# Designing a nanobody against an OmpR/PhoB-type domain-containing protein

How can a binder cover greasy side chains that lie among charged ones? This site on an OmpR/PhoB-type domain-containing protein from Actinomycetes poses that problem: its helices mix methionine, leucine and valine with histidine, arginine and acidic residues, beside an arginine-rich loop.

Target sequence: MDGVPVERWRAGKARNLFQFLVLNRGHVVPRERLYEVLWPDSDTDRSTSLKVAAHALRQILGSCPGGTGVEIVYQDVGYLLRCAEICIDTEEFEAAVDAAREAERTGDTGAALAAHHRAISLYQGDFLNGETADWVDEQRQWTRAMVLRSLHHLRADAMLRDDPRAVVTWCRRILSVDPYQEEAYQNLLVVHGMLGELGQVRSWYDLCVQRLRDGLDVGPTGRTRQIRDLALTGRLRGRRASAPRPASPRRPAARGLQPLSLTA

Starting nanobody: QLQLVESGGGLVQAGGSLRLSCTASGRTDYMGWFRQGPGKEREFVALIDWSGDFTYYADSVKGRFTISRDNAKNTLYLQMNSLKSEDTAVYYCAAHEGFFIWADLEDYWGKGTRVTVSS

Predicted complex (target, then binder):
């Protein structure tokens, strides 16, 4: 929101009302639509509940120092959010996503990476975390998909720049958004295997197994198990995590991936 | 066994254009182009995912080459414009399962198609 701390929105329905009006800003949202969105399981007295939520929301908006330039008006059959400058985080996030796609289209790598970094920095967690309404879930899925797309691009760039620590960083961020993305585990196994960090290979594989079993009741794919085996048998050691290449019988070399740690 | 067959290579003058094709016998999550110039190691050229939303290019070809795919035909394309003599190479189609395209994984490769750019 336009600088208003989220903690001041802990009244659930007032927060949900605001977020839905923000998504529909500039348009009168009919009462019946708000009943369906905010109280889908209620069969009585939704009119009173909506009035209470709108009152609470107005109190929150009126309590901001210097005002927010945001107000809620009842107009004809519903509520309208009237504002000069709101939805900064959502609109800024969408603008960053759009900027990234445009920079990709024109081949401007620096602008694309900057826009992806901006997009992930604006992502502060799931949209309306903890809410289960259908429209919230749709927005949450879209936001997650865009964040994961940006992280995917940052991971790809790190691979092409031969920056294995950046690859690890982005894979960890991907897993913080989607803990079931098996590709990210596979990338971690490869990178740690290339670096000779066998303890990390085992730890990430075990976590992958645990999460897939506990969350989805499945095991990892055969490809993931093959990658684990390649990493643990030393076959990935010394291989660079740089630009993708065809299968190569080159022996792993300690040169490009060996840190100056002198730990031998 | 996934099979990849490249076509479209040939001789072209510097500044010219060429379109490479690669027909796949099945679907994979990612497909890409690699090239190997005379006396050089293979290098990455471009990558695309199944949806076409994710594309990525090596710096040396950005703005000149365009990767695309036609999923109905299981065919990958590389449109190469503004060709330079340093683009002379054997071009290989590759396919990957998952976001992962390093050697020693069971990725799939075509036999290559030769592109020669004359000055």
């Amino acid at each position: 929101m336009d600088g208003v701390p989220v903690e001041r929105w802990r009244a659930g329905k007032a927060r949900n009302l605001f977020q839905f009006l923000v998504l529909n800003r500039g348009h009168v949202v009919p009462r019946e639509r708000l009943y369906e969105v905010l109280w889908p399981d209620s069969d009585t007295d939704r009119s009173t509940s909506l009035k209470v939520a709108a009152h609470a929301l107005r109190q929150i908006l009126g309590s901001c120092p210097g005002g927010t330039g945001v107000e809620i008006v009842y107009q004809d059959v519903g509520y309208l959010l009237r504002c000069a400058e709101i939805c900064i985080d959502t609109e800024e996030f969408e603008a960053a996503v759009d900027a990234a796609r445009e920079a990709e289209r024109t081949g401007d790598t620096g602008a694309a990476l900057a826009a992806h970094h901006r997009a992930i920095s604006l992502y502060q967690g799931d949209f309306l975390n903890g809410e289960t309404a259908d429209w919230v879930d749709e927005q949450r899925q879209w936001t997650r998909a865009m964040v994961l797309r940006s992280l995917h691009h940052l991971r790809a760039d790190a691979m092409l720049r031969d920056d294995p620590r950046a690859v690890v960083t982005w894979c960890r961020r991907i897993l913080s958004v989607d803990p079931y993305q098996e590709e990210a585990y596979q990338n971690l196994l490869v990178v740690h295997g290339m670096l000779g960090e066998l303890g990390q290979v085992r730890s990430w594989y075990d976590l992958c197994v645990q999460r897939l079993r506990d969350g989805l009741d499945v095991g990892p794919t055969g490809r993931t198990r093959q990658i684990r085996d390649l990493a643990l048998t030393g076959r990935l050691r010394g291989r660079r995590a740089s630009a993708p290449r065809p299968a190569s019988p080159r022996r792993p070399a300690a040169r490009g991936l060996q840190p100056l740690s002198l730990t031998a | 066994q996934l099979q990849l067959v490249e076509s479209g290579g040939g001789l072209v003058q510097a500044g010219g254009s060429l379109r490479l094709s690669c027909t796949a016998s099945g679907r994979t999550d990612y497909m890409g182009w690699f090239r190997q110039g005379p006396g050089k190691e293979r290098e990455f050229v471009a990558l695309i995912d199944w949806s076409g939303d994710f594309t990525y290019y090596a710096d040396s070809v950005k703005g000149r080459f365009t990767i695309s795919r036609d999923n109905a035909k299981n065919t990958l394309y590389l449109q190469m414009n503004s060709l330079k003599s340093e683009d002379t190479a054997v071009y290989y189609c590759a396919a990957h399962e998952g976001f992962f395209i390093w050697a020693d994984l069971e990725d799939y490769w075509g036999k290559g198609t030769r592109v020669t750019v004359s000055s």

All structures and binding changes here are computed predictions, not laboratory observations. Numbering is sequential along each chain and follows no antibody scheme. Swaps are always in the binder, and each contact names the binder residue first. Every candidate is built from, and compared with, the best design so far, called the parent sequence.

1. Would a candidate with G52D, G98M and F100A bind better than the parent sequence? No, it is predicted to fall far short, with no reliable pose. In the parent, Gly52 has no steady contact, Gly98 grazes target Glu183, and Phe100 rests on Gln186, Asn187, Val190 and Ile227. This candidate cannot separate the swaps' effects.

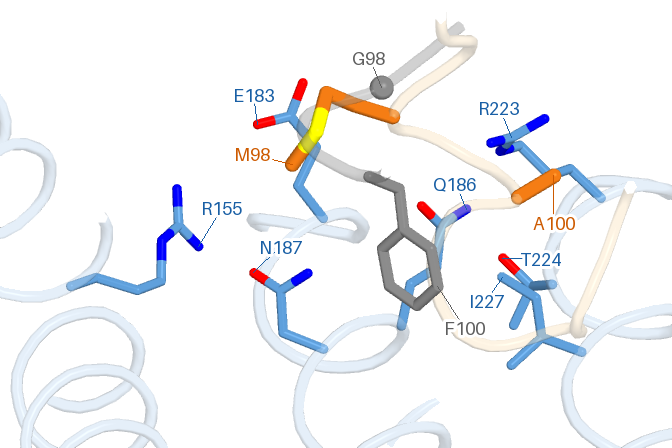
F100A and G98M on the parent's pose near target Glu183, Gln186 and Asn187, with old side chains gray, new ones orange and target residues blue. Here and below, any dashes link polar atoms that lie close in one sampled model; some don't hold up in repeat predictions, and the text doesn't count them.

2. Is F100A alone likely to hurt the interaction? Yes, predicted binding is far worse, and the pose is uncertain. Alanine removes the ring lying against target Val190 and Ile227, which this parent seems to need. That loss could suffice to explain candidate 1.

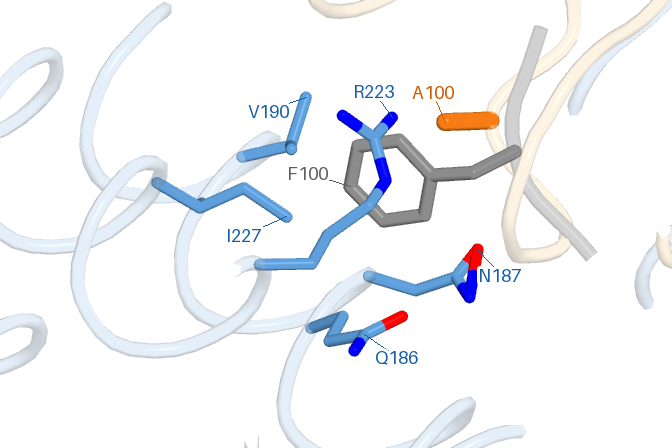
F100A beside target Gln186, Asn187, Val190 and Ile227.

3. What happens to affinity with E106K? Predicted affinity falls sharply, leaving no dependable pose. Glu106 only brushes target Arg223 and Gln226, but replacing a negative charge with a positive one near arginine may create repulsion.

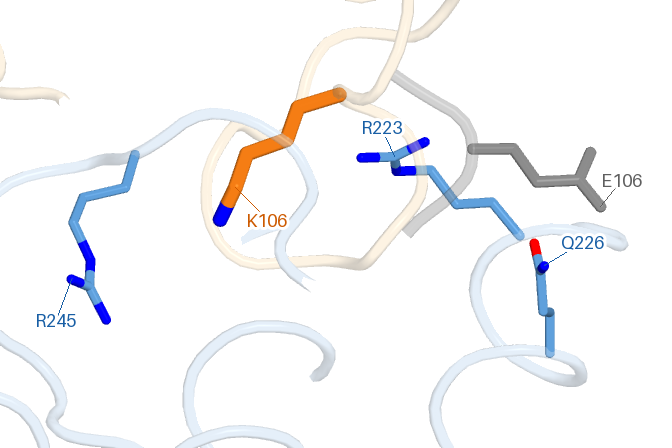
E106K on the parent's pose near target Arg223, Gln226 and Arg245.

4. If built, would a T55I, E97D and A103S candidate beat the parent sequence? Probably not; it is modelled as far weaker and cannot be placed reliably. Thr55 originally grazes target His153, Glu97 leans on Arg223, and Ala103 has no lasting partner. The shorter aspartate might reach Arg223 poorly, but no swap is isolated.

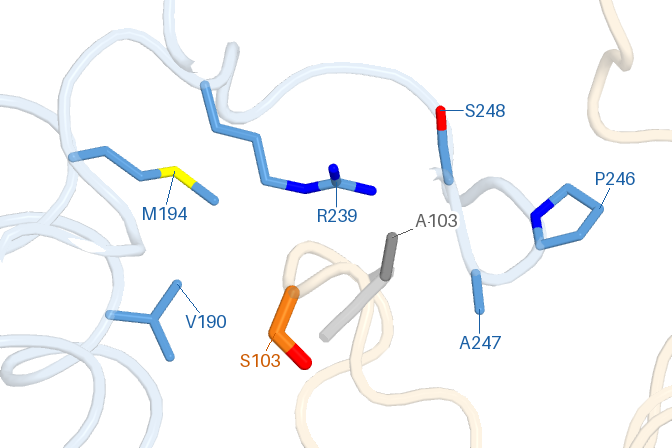
A103S on the parent's pose near target Val190, Met194 and Arg239.

5. Is E106Y likely to harm binding? No, it is predicted to help, and it joins the parent sequence. The binder shifts, and position 106 trades light contact with target Arg223 and Gln226 for light contact with Leu257. Binder Tyr56 loses its hold on Asp157, and Phe100 leaves Gln186. These contacts do not explain the gain.

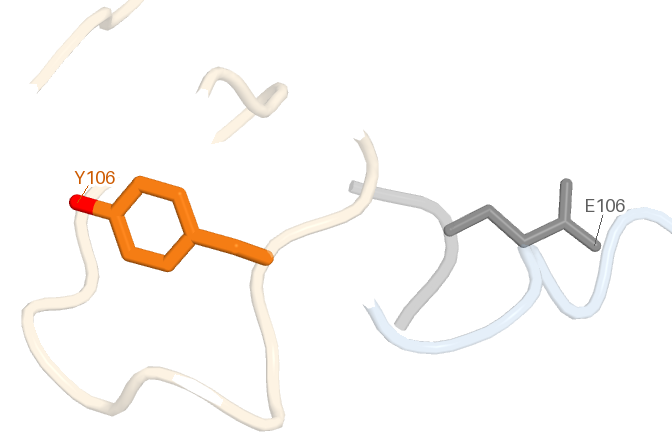
E106Y, with the earlier binder laid onto the new pose.

6. How does affinity respond to F100A now that the binder carries Tyr106? Predicted affinity rises greatly, and the swap is kept. Phe100 lies against target Val190 and Ile227, whereas Ala100 merely skims Met159. In the shifted pose, binder Asp59 gains a salt bridge to Arg161 and Ile101 settles on Ala156, though Trp102 leaves Val190. Only Tyr106 distinguishes this from candidate 2, so it apparently allows an arrangement that works better without the ring.

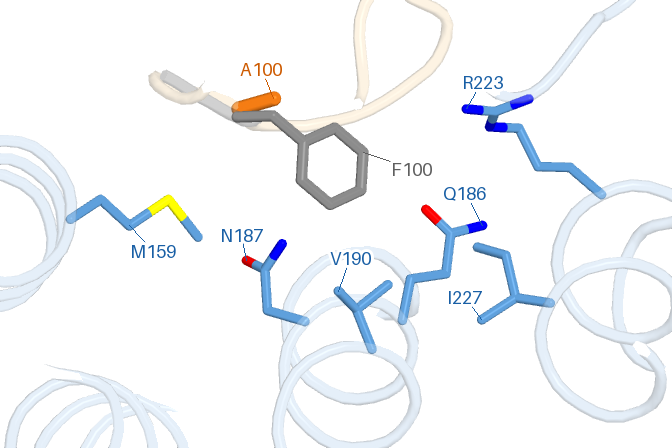
F100A near target Met159, Val190 and Ile227.

7. Would H96D outperform the parent sequence? Probably not; its computed binding is weaker. Asp96 turns histidine's glancing contact with target Arg223 into a salt bridge, but the binder moves and Asp59 loses its bridge to Arg161. The new ion pair may not repay that loss.

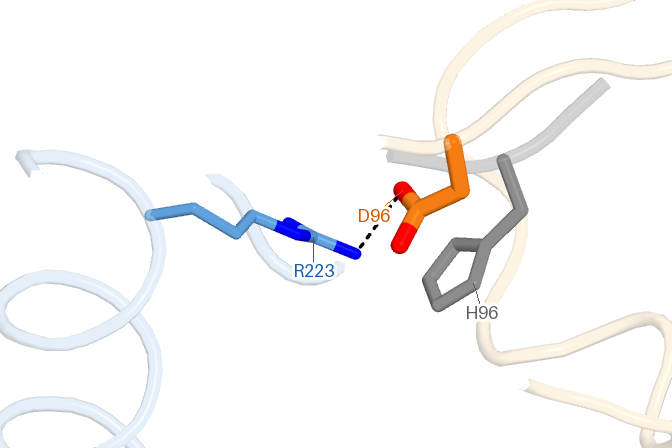
H96D beside target Arg223.

8. Does F54S damage the interaction? Yes, severely, by prediction. Phe54 presses against target His152 and His153, while Ser54 only grazes Arg149 and His153. As the pose shifts, binder Tyr30 loses its hydrogen bond to Glu183 and Asp59 its bridge to Arg161, despite gains elsewhere. Serine probably cannot replace a flat ring against these histidines.

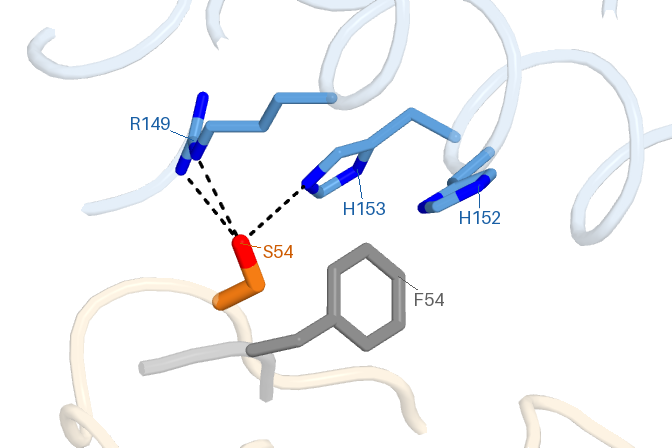
F54S beside target Arg149, His152 and His153.

9. What does G52D do to affinity? Predicted affinity holds about steady, so the parent sequence stays. Neither glycine nor aspartate contacts the target consistently, which may explain the tolerance. The pose shifts and binder Phe99 reaches His152, without evident benefit.

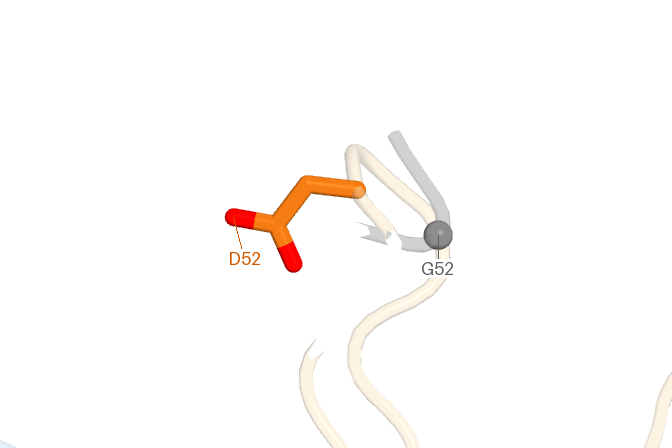
G52D in the binder.

10. Would G52D, H96D and E97D together beat the parent sequence? No, the prediction is far worse, with no trustworthy pose. In the parent, Gly52 lacks a steady partner, His96 brushes target Arg223, and Glu97 lies against Arg223 and Leu262. H96D is unfavorable alone, and shortening the neighboring acid may compound the cost.

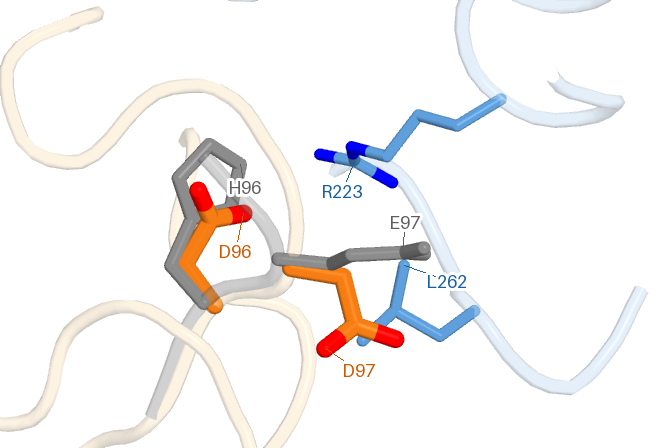
E97D and H96D on the parent's pose near target Arg223 and Leu262.

11. Are E97D, A103Q and D104W likely to hurt? No, they are expected to improve binding, and all are carried forward. Asp104 only skims target Arg239 and residues farther along the tail. Trp104 nestles against Met194, Leu236, Arg239 and Ala243 and hydrogen-bonds to the Arg240 backbone. Gln103, unlike alanine, brushes this loop, while Asp97 loses Leu262 and loosens on Arg223. The pose shifts, bringing binder Trp109 onto Arg245. The broad indole of Trp104 plausibly helps, but the gain belongs to the combination.

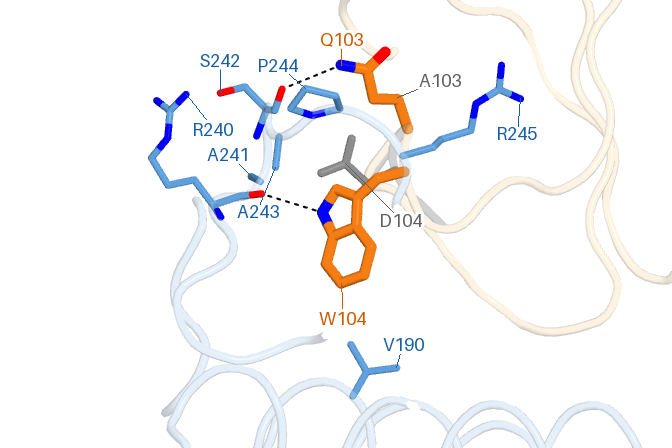
D104W and A103Q beside the target loop from Arg240 to Arg245.

12. What happens to affinity with Y56T, W102F and D107G? It drops steeply in the prediction, and no convincing pose emerges. In the parent, Tyr56 covers target Ala156, Asp157 and Leu160, Trp102 covers Met159, Val191, Met194 and Ala241, and Asp107 pairs with Arg223. Both aromatics also hydrogen-bond to the target backbone. Smaller side chains probably surrender much of this, though their shares of the loss are unknown.

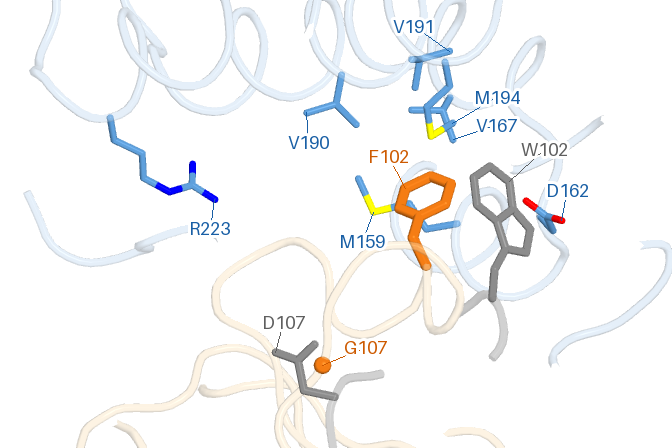
W102F and D107G near target Met159, Val191, Met194 and Arg223.

13. Would a candidate with H96N, Q103A and D107E overtake the parent sequence? Probably not; they are predicted to be about even, and the parent stays. Asn96 brushes target Arg223 as histidine does, Ala103 gives up light loop contacts, and Glu107 reduces the Arg223 salt bridge to a touch. Binder Trp109 also leaves Arg245. These contacts seem dispensable, unless the swaps offset one another.

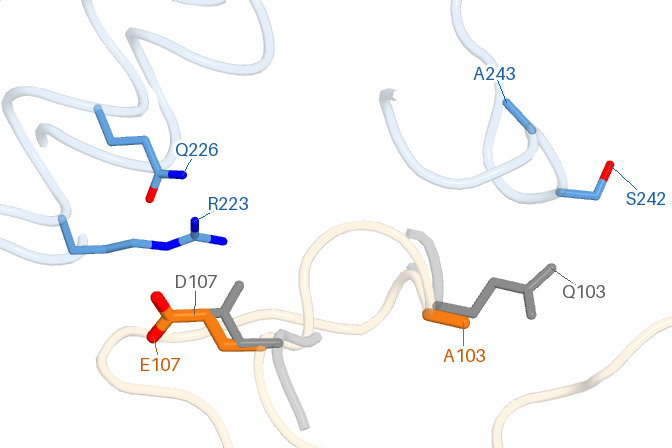
D107E and Q103A near target Arg223, Ser242 and Ala243.

14. Is F54L likely to weaken the interaction? Yes, the modelled loss is large. Leu54 keeps target His153 but exchanges His152 for Arg149. In the shifted pose, binder Asp53 gains a salt bridge to Arg149, while Tyr56 leaves Leu160 and Trp102 loses its hydrogen bond to Met159. Hydrophobicity alone appears insufficient here.

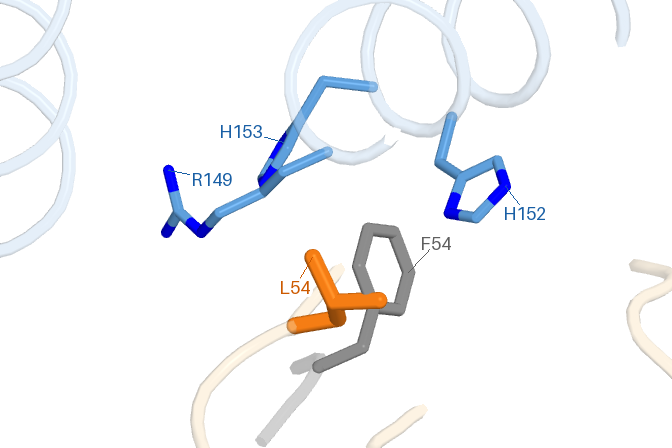
F54L beside target Arg149, His152 and His153.

15. How does affinity change with Y56R? Computed affinity falls a long way. Arg56 hydrogen-bonds to target His153 and keeps Ala156, but abandons tyrosine's contacts with Asp157 and Leu160. The binder shifts, and Tyr30 loses Glu183. A flexible, charged chain probably fits this helix face less well than a ring.

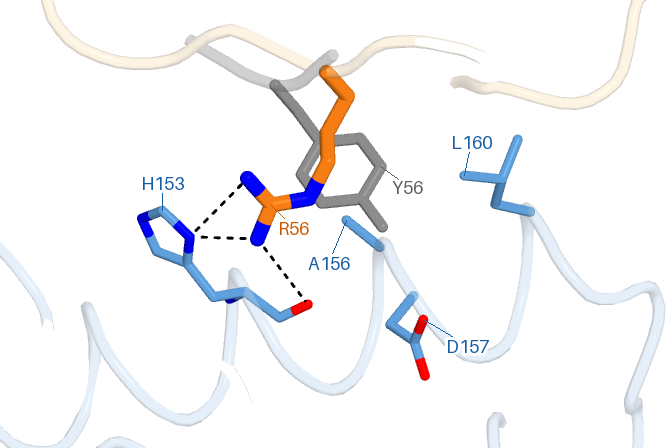
Y56R beside target His153, Ala156, Asp157 and Leu160.

16. Would W104Y bind better than the parent sequence? No, it is predicted to fall short. Tyr104 keeps target Arg239, meets Pro259 and makes a backbone-to-backbone hydrogen bond with Leu260. It loses Met194, Leu236, Ala243 and the bond to Arg240, while binder Trp109 leaves Arg245. This single swap suggests that the larger indole better spans helix and loop.

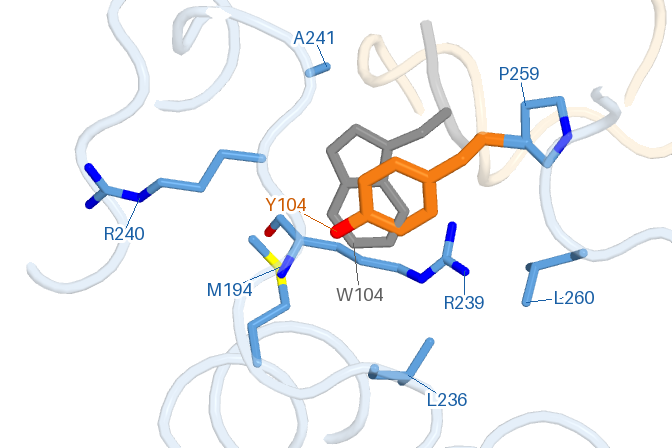
W104Y near target Met194, Leu236, Arg239, Pro259 and Leu260.

17. Does F54Q hurt the interaction? Yes, predicted binding is far weaker. Gln54 only skims target Arg149 and His152, where phenylalanine covers His152 and His153. The binder shifts, and Tyr56 trades Leu160 for His153. As with serine and leucine, the missing aromatic face is the likely cause.

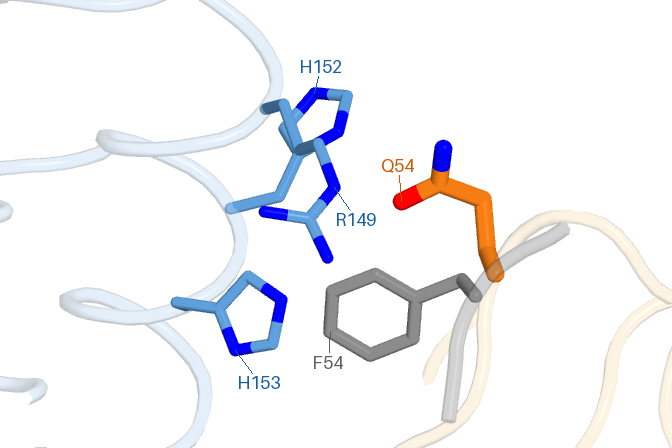
F54Q beside target Arg149, His152 and His153.

The best design is candidate 11, which carries E97D, F100A, A103Q, D104W and E106Y. It is predicted to bind far better than the start, with a confidently modelled interface.

Final sequence: QLQLVESGGGLVQAGGSLRLSCTASGRTDYMGWFRQGPGKEREFVALIDWSGDFTYYADSVKGRFTISRDNAKNTLYLQMNSLKSEDTAVYYCAAHDGFAIWQWLYDYWGKGTRVTVSS

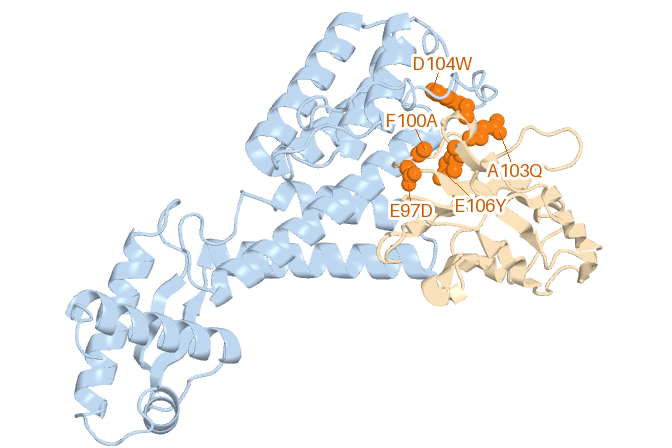
The final complex, with the target pale blue, the binder pale orange and the side chains that differ from the start as orange spheres.

The predictions favor aromatic binder residues on this target's helices and adjoining loop: Phe54 against His152 and His153, Tyr56 across Ala156, Asp157 and Leu160, and Trp104 between Met194 and the loop around Arg239. Binder Phe99, Ile101 and Trp102 add hydrophobic cover around target Met159, although none is tested alone. Binder Tyr30 and Asp59 supply polar links to Glu183 and Arg161.

On the binder, the predictions also favor tyrosine at 106 and, with it in place, a small alanine at 100. They disfavor nonaromatic replacements at 54, arginine at 56, aspartate at 96, the smaller tyrosine ring at 104 and lysine at 106. A new salt bridge is not expected to help by default, since it can come at the cost of contacts elsewhere.